The target is a TlpA disulfide reductase family protein from an unclassified Ideonella.

Target sequence: MTLKTLTLSLLLPLLLATTAGATQAQSDSPSTRPTLSGHTSRGEELDLAQWRGQVVLVYLWSTDCPVCLDRLPELRRNLAGWRGRPFVIVAVNQDTRMADFKAYEQALDAVSPPAPQMKLVWRRDPAHRDNLGDQPVRQPTTLLLNRDGVLVKEVRGGWPAGTWDEIAELVLN

Starting minibinder sequence: MLSEDRLTEEEFQEGASVLREIAADPAATDFERRLAAKIVRIAEAERRDPDDTWMGQRLRRLARRR

Co-folded model of the target and the binder:
Amino acid sequence: MTLKTLTLSLLLPLLLATTAGATQAQSDSPSTRPTLSGHTSRGEELDLAQWRGQVVLVYLWSTDCPVCLDRLPELRRNLAGWRGRPFVIVAVNQDTRMADFKAYEQALDAVSPPAPQMKLVWRRDPAHRDNLGDQPVRQPTTLLLNRDGVLVKEVRGGWPAGTWDEIAELVLN
Amino acid sequence: MLSEDRLTEEEFQEGASVLREIAADPAATDFERRLAAKIVRIAEAERRDPDDTWMGQRLRRLARRR
């Protein structure tokens, strides 16, 4: 009887130990080397590693975030002025329904030419994998990666003055 | 600086007309109406100022430093 009570004691500590160990994976911040793989809205395979040598801006957004939608035209507009430069935008959509994400893309396609340096990705796609943080990440969130894929700036919410200057310094230097 | 950078005015008005119809359609959902109206407004703003970008202004400032 006393030897069998030791097994009960081991069970209780093991349960507590396993639950404590699981919490390490819930950091609010992405790693210093963000990863993302999956497919674009057009079905192209995408992996952030394919843009080594380029500055990458990762933008987390959804269609039910009005502030997010207001910034997307600025991103597209400035990206057009950077055509042929080593700069890519990955717009990571966090809508819970794929239909809402697709409705945005279809509406934009009706009135805009293609923007090949901007890739749209649905974060809840079954093939999607990333280490960008919570699911969902607070919106809007901007992650700026240098040409080596290292996170050099994270912006939550509105952009501080000088953010485009910082992007330009990474792209031009 | 290819024609792919901008829609022709005819192509734009065709797409914008479809979105304006959706934005005014009482049978559409509130989401569909708001999204269509917002996208048209954004696209019109982009067409009004197609050649002025922050990157272009920054590059001109740096070039003058020489």

All structures and statements about binding here come from computation, not from experimental measurement.

## Round 1: L7A and F12V

The binder mutations L7A and F12V sharply reduced predicted binding. L7, in the opening loop, had rested against the target's V111, S112 and P113, while F12, in the first helix, also met V111. The variant could not be placed reliably on the target, perhaps because shortening both side chains left that nonpolar patch uncovered. The starting sequence remained the working design.

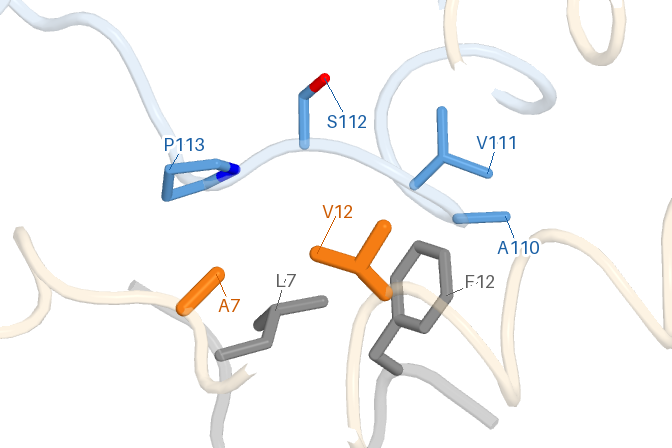
L7A and F12V near target A110, V111, S112 and P113, with old side chains in gray, new ones in orange and target residues in blue. Dashes in these pictures mark polar contacts in a single prediction; the text counts only contacts that most of the models share.

## Round 2: E46L and L59A

With E46L and L59A, predicted binding was essentially unchanged. In the binder's second helix, E46 had only grazed target P73 and R77, whereas leucine lay against both and formed a backbone hydrogen bond with R77. In the third helix, alanine gave up L59's contact with target L172. Gain and loss may have cancelled out, and neither mutation was kept.

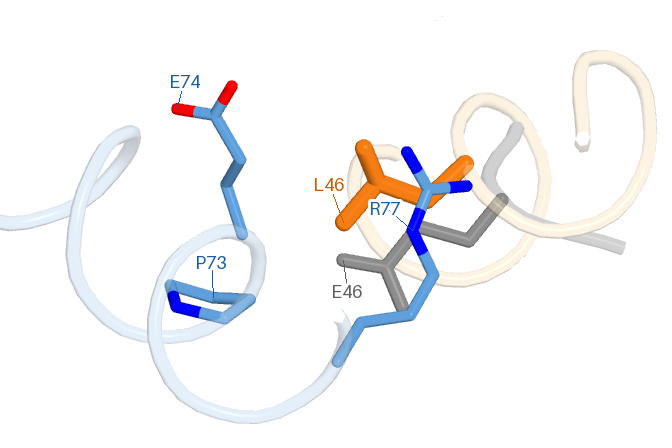
E46L beside target P73, E74 and R77, with the old binder overlaid on the new pose.

## Round 3: E4N and L35A

Pairing E4N with L35A greatly reduced predicted binding and left no dependable model of the complex. Binder E4 had made no lasting contact, but L35, in the second helix, had sat against target A103 and Y104. Removing most of that hydrophobic side chain was the likelier cause, although it was not tested alone. Both mutations were dropped.

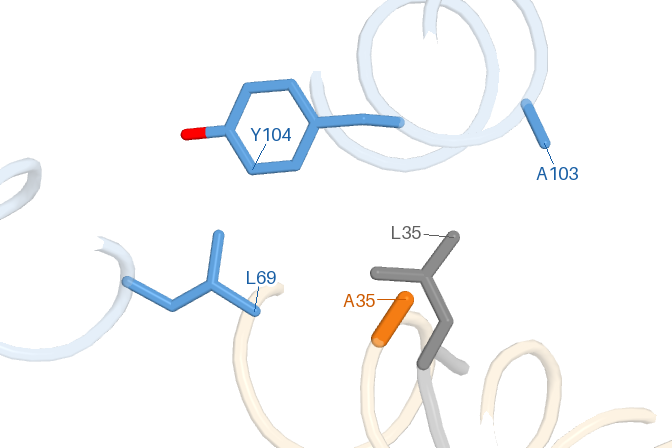
L35A near target L69, A103 and Y104, with the variant overlaid on the earlier pose.

## Round 4: D5E and I42K

Predicted binding was reduced by D5E and I42K. Glutamate preserved binder D5's salt bridge to target R83, but not its close packing there. In the second helix, lysine exchanged I42's contact with target P73 for one with D70. Leaving the proline ring may have cost more than approaching an acidic residue could repay. The working design stayed the same.

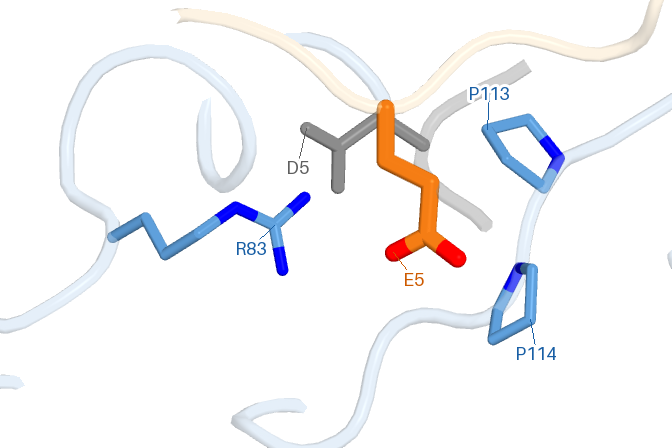
D5E with target R83, P113 and P114.

## Round 5: G15S and A43F

G15S and A43F together reduced predicted binding by a wide margin, and the binder's position became uncertain. Binder G15 had brushed target A110 and V111, and A43 had nestled against V111. Small residues let helices approach closely, so the added bulk, especially the phenylalanine ring, may have crowded this junction. The pair was discarded.

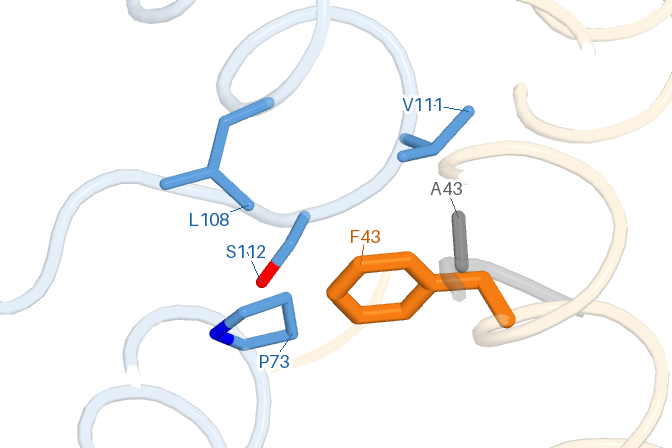
A43F among target P73, L108, V111 and S112.

## Round 6: D5L and A43L

A large reduction in predicted binding followed D5L and A43L, with no trustworthy placement of the binder. Leucine could not supply the charge that binder D5 had paired with target R83. It also enlarged position 43 beside target V111, as phenylalanine had, which suggested limited room even for a hydrophobic group. Neither mutation was retained.

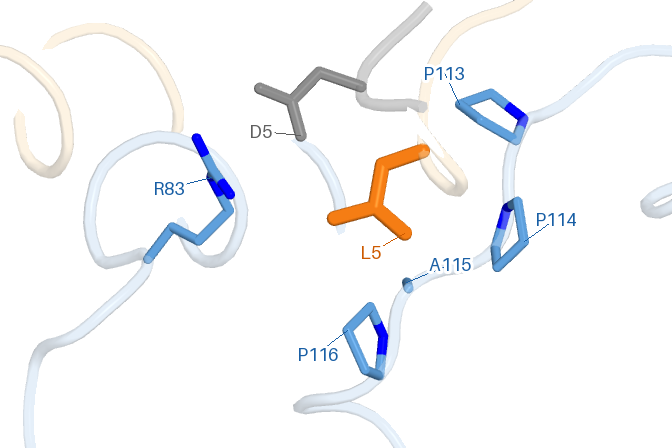
D5L near target R83 and P113 through P116, with the variant overlaid on the earlier pose.

## Round 7: R6F and M55K

R6F and M55K improved predicted binding. Binder position 6 only skimmed target P113 before and after. In the third helix, M55 had leaned on target W82, whereas lysine contacted N78 and W164, made a backbone hydrogen bond with N78 and formed a salt bridge with E74. Binder E4 also gained a salt bridge to target R83, while D5 lost its packing there.

Lysine offers a hydrocarbon stem and a charged tip, which plausibly suited a site with both aromatic and acidic neighbors, though its effect was not isolated. Both mutations entered the working design.

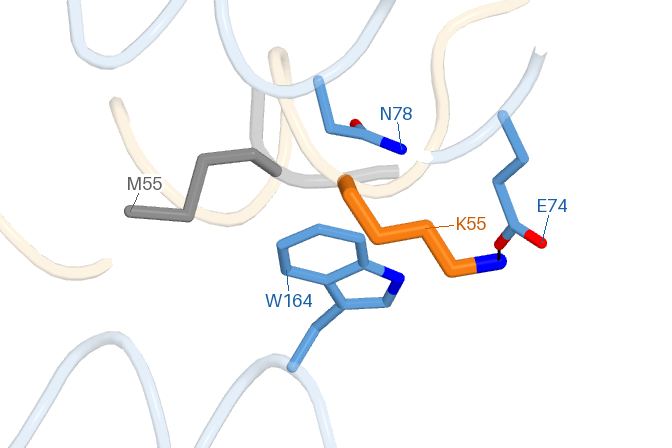
M55K with target E74, N78 and W164, with the old binder overlaid on the new pose.

## Round 8: L59F and R66W

Introducing L59F and R66W reduced predicted binding. In the updated working design, L59 lay against target W82 and A168, but phenylalanine held neither contact. Tryptophan at the binder's previously unengaged end reached target R85 and L172. Meanwhile, binder T53, W54 and K55 lost interactions with target R77, W164 and N78, respectively, suggesting that the third helix had shifted. The mutations were set aside.

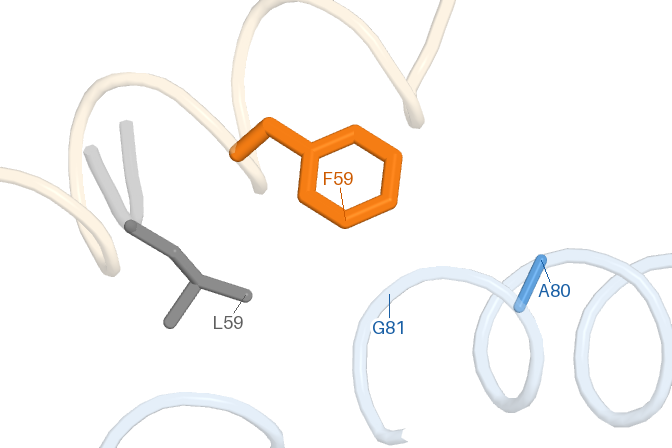
L59F near target A80 and G81, with the old binder overlaid on the new pose.

## Round 9: L7F and L19G

Predicted binding was strongly reduced with L7F and L19G, and no clear binding arrangement emerged. Binder L19, in the first helix, had covered target A107, A110 and V111. Glycine removed that side chain and tends to destabilize helices, while phenylalanine may have fitted poorly in L7's place against target V111 through P113. Both leucines stayed.

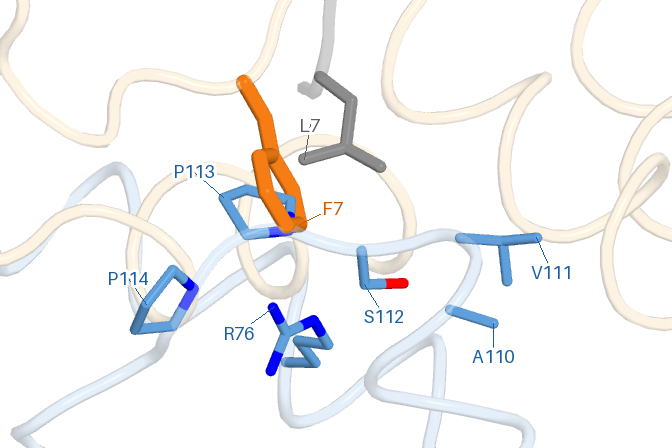
L7F near target R76 and A110 through P114, with the variant overlaid on the earlier pose.

## Round 10: I39Y and R66V

The combination of I39Y and R66V reduced predicted binding substantially. Tyrosine kept binder I39's contacts with target Y104 and A107, added P73 and L108, and hydrogen bonded to the L69 backbone. Terminal V66 scarcely met target L172. However, binder K38, W54 and K55 lost interactions with target L69, W164 and N78, respectively. The ring may have made its contacts by displacing the rest of the binder, and the pair was not kept.

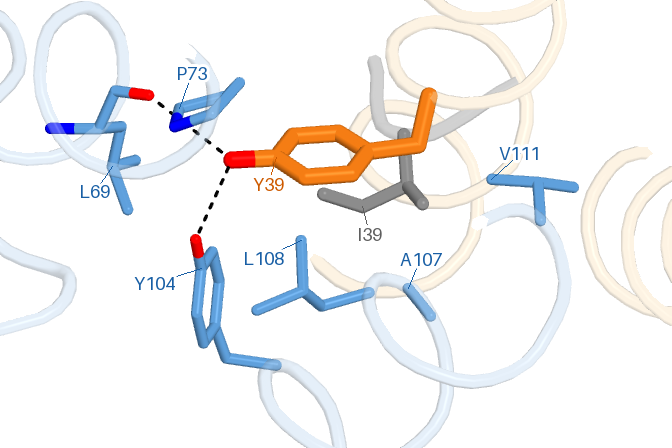
I39Y among target L69, P73, Y104, A107, L108 and V111.

## Round 11: E46Y and L62R

E46Y with L62R reduced predicted binding. Binder E46 had formed a salt bridge with target R77 in the working design, and tyrosine touched E74 and R77 without that charge pairing. Arginine traded binder L62's hydrophobic contact with target L172 for a glancing approach to D165. Binder E4's bridge to target R83 also disappeared. Any of these losses could have mattered, and the working design stood.

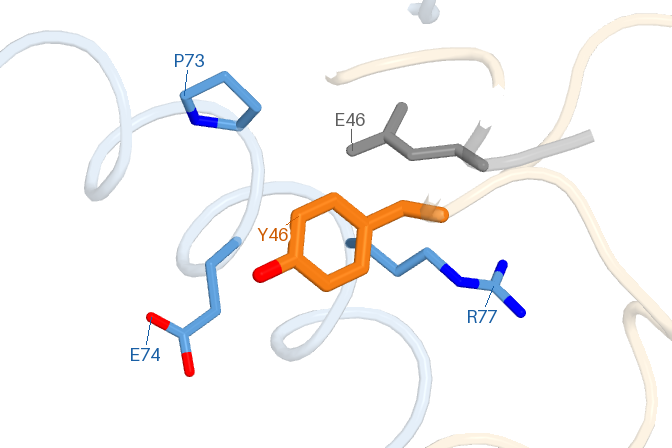
E46Y beside target P73, E74 and R77.

## Round 12: E46Y and L59A

When E46Y was paired with L59A, predicted binding was again reduced. The binder's tyrosine spread over target P73, E74 and R77 without a salt bridge, and A59 no longer reached target W82 or A168. The shared mutation cast suspicion on tyrosine, although both of its partners had also removed hydrophobic contacts. Neither change was carried forward.

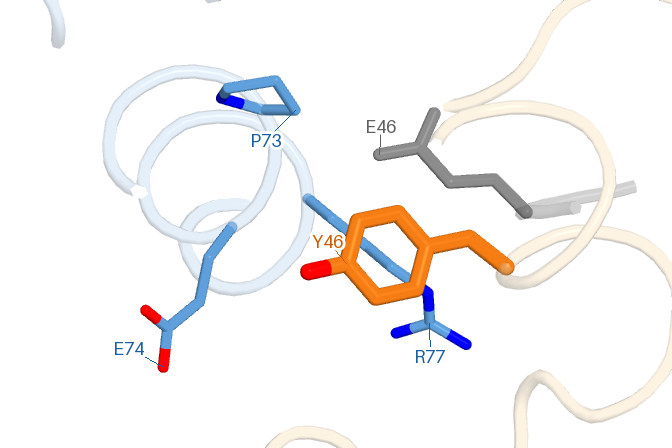
E46Y with target P73, E74 and R77.

## Round 13: L7D and A16R

L7D and A16R caused a steep reduction in predicted binding, and the model could not settle on a placement. Aspartate introduced a charge where binder L7 had covered target V111 through P113. Arginine added another where binder A16 had lightly touched V111. Burying charges against a nonpolar surface is costly, which may explain the result. Both were rejected.

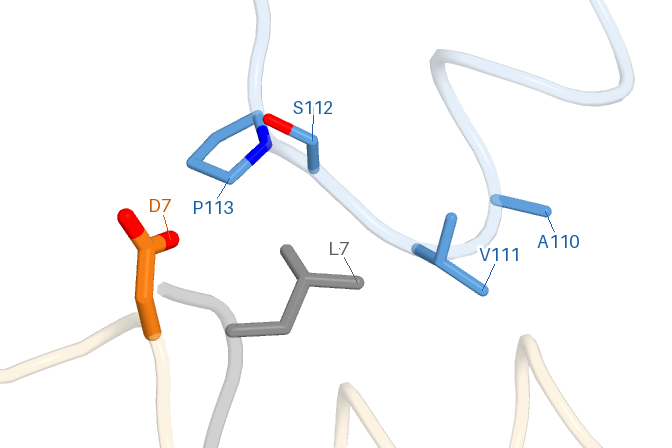
L7D near target A110, V111, S112 and P113.

## Round 14: F31Y and K55D

With F31Y and K55D, predicted binding was markedly reduced. Binder F31, in the second helix, had contacted target T63 and D100. Tyrosine stayed against T63 and added a hydrogen bond there, but left D100. Aspartate lost all of binder K55's contacts with target E74, N78 and W164, consistent with a shorter side chain and repulsion from E74. The working design was left as it was.

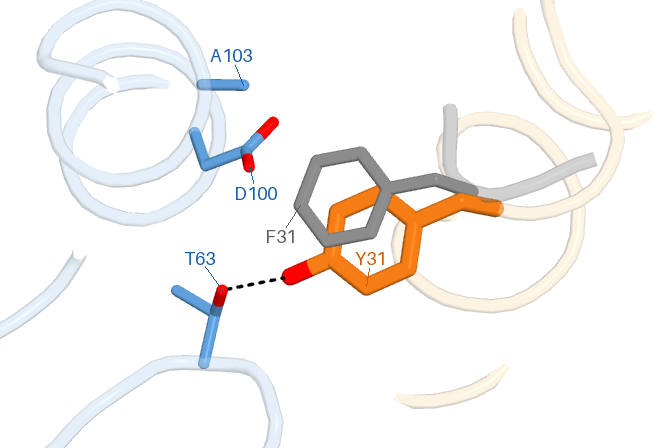
F31Y near target T63, D100 and A103.

## Round 15: I39Y and R65L

Combining I39Y with R65L left predicted binding much reduced and the complex poorly defined. Binder R65 had made no persistent contact, whereas I39 had fitted against target Y104 and A107. A second large drop with a different partner strengthened the inference that tyrosine was too bulky here. Neither mutation was adopted.

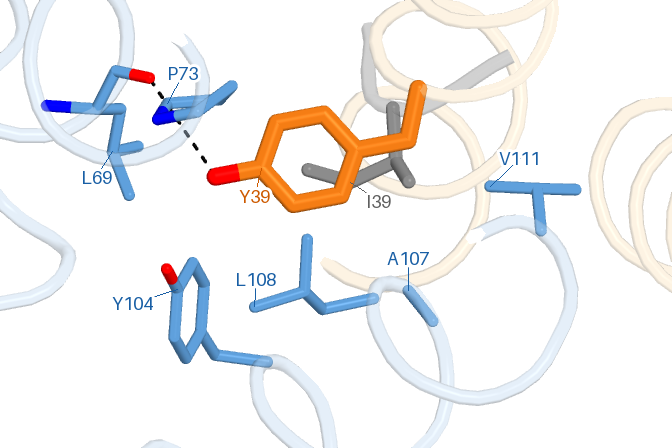
I39Y near target L69, P73, Y104, A107, L108 and V111.

## Round 16: G15I and I39P

G15I and I39P severely reduced predicted binding, with no credible docked arrangement. Isoleucine added bulk where binder G15 had passed close to target A110 and V111. Proline lacks the backbone hydrogen that a helix needs, so it may have distorted the binder's second helix where I39 had met target Y104 and A107. Both were discarded.

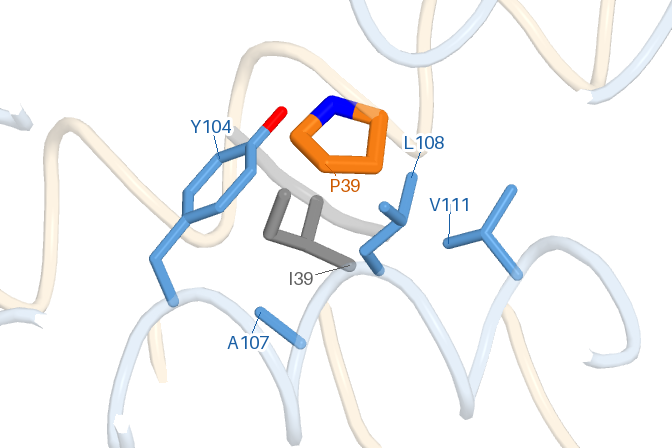
I39P near target Y104, A107, L108 and V111.

## Round 17: A43G and A63V

Predicted binding was heavily reduced by A43G and A63V. Glycine lost binder A43's contact with target V111. In the third helix, binder A63 had just reached target L172, while valine met R85. With the earlier enlargements, this suggested that alanine was about the size position 43 needed, filling a small space while supporting the helix. The pair was dropped.

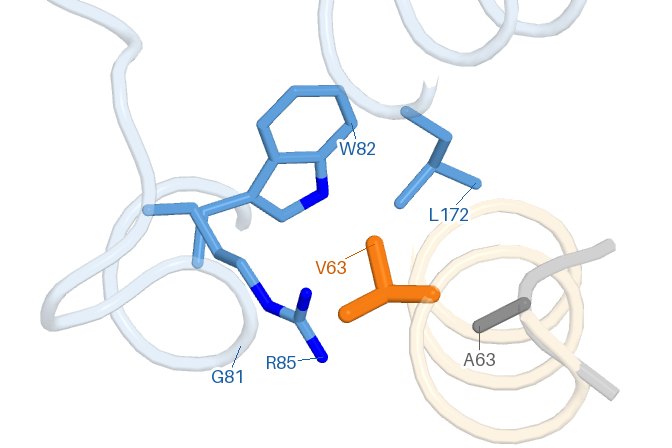
A63V near target G81, W82, R85 and L172.

## Round 18: F31Y and R66Q

F31Y alongside R66Q reduced predicted binding considerably. The binder's tyrosine again hydrogen bonded to target T63 and lost D100, while glutamine at the chain's end gained contact with target L172. The repetition pointed toward F31Y, although these modest contact changes did not explain the size of the drop. Neither mutation was kept.

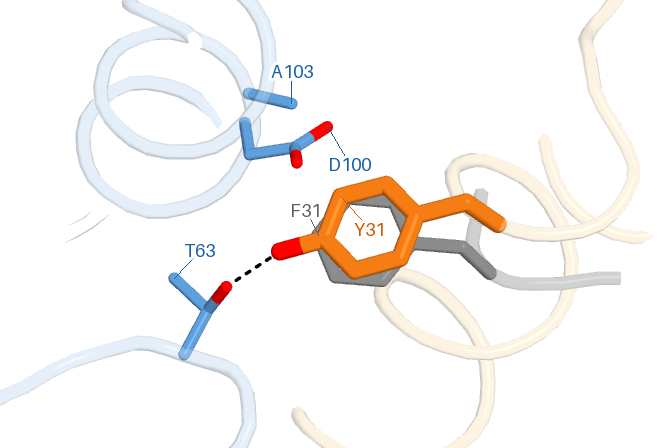
F31Y beside target T63, D100 and A103.

## Round 19: K38R and I42D

K38R and I42D improved predicted binding. In the binder's second helix, arginine preserved K38's contact with target L69 and its salt bridge to D70. Aspartate stayed against target P73, unlike the lysine tried earlier, while binder K55 lost its interactions with target N78.

These contacts did not explain the gain. Binder R38 and D42 were about one helical turn apart and might have stabilized each other through opposite charges, but neither was tested alone. Both joined the working design.

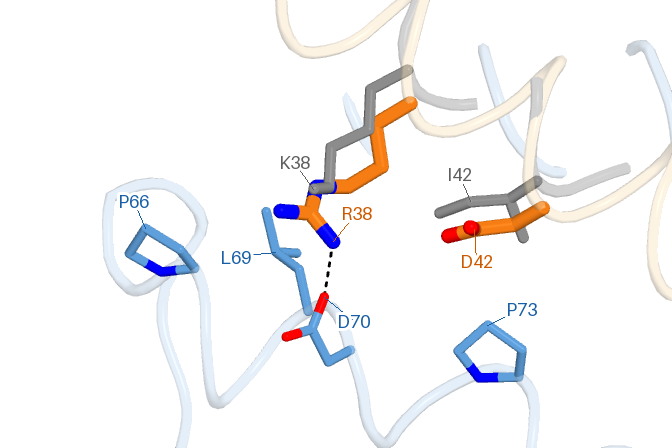
K38R and I42D with target P66, L69, D70 and P73.

## The resulting design

The best design carried R6F, K38R, I42D and M55K. Its predicted binding was greatly improved over the start, and its interface was modelled with confidence.

Final sequence: MLSEDFLTEEEFQEGASVLREIAADPAATDFERRLAARIVRDAEAERRDPDDTWKGQRLRRLARRR

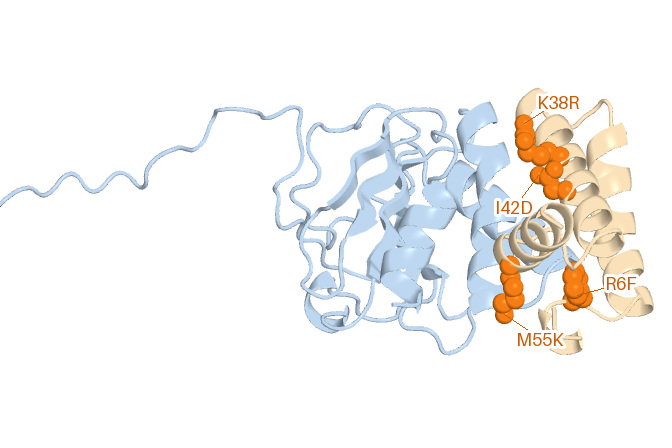
The whole final complex, with the target in pale blue, the binder in pale orange and side chains differing from the start as orange spheres.

## What the predictions favored

The predictions favored a closely fitted hydrophobic surface along target A103 through P113. Binder L7, F12 and L19 converged on V111, while L35 and I39 covered Y104 and its neighbors. Small residues appeared to suit binder positions 15, 16 and 43, with alanine preferred at 43. Binder F31 lay against target T63 and D100, and W54, never mutated, met target N78, W82, W164, D165 and A168.

Around this core, the favored design matched charges. Binder E4 and D5 paired with target R83, R38 with D70, E46 with R76, and D52 with R77. It also carried a short acid at binder position 42 beside target P73, and lysine at 55, which had paired with target E74 when introduced.

Because mutations came in pairs, individual preferences remained inferences. The predictions argued against trimming the core leucines, placing charges against target V111, putting glycine or proline at helical contact sites, and using tyrosine at binder positions 31, 39 or 46. Extra contacts from a larger side chain were not enough to improve predicted binding, and they often came with losses elsewhere.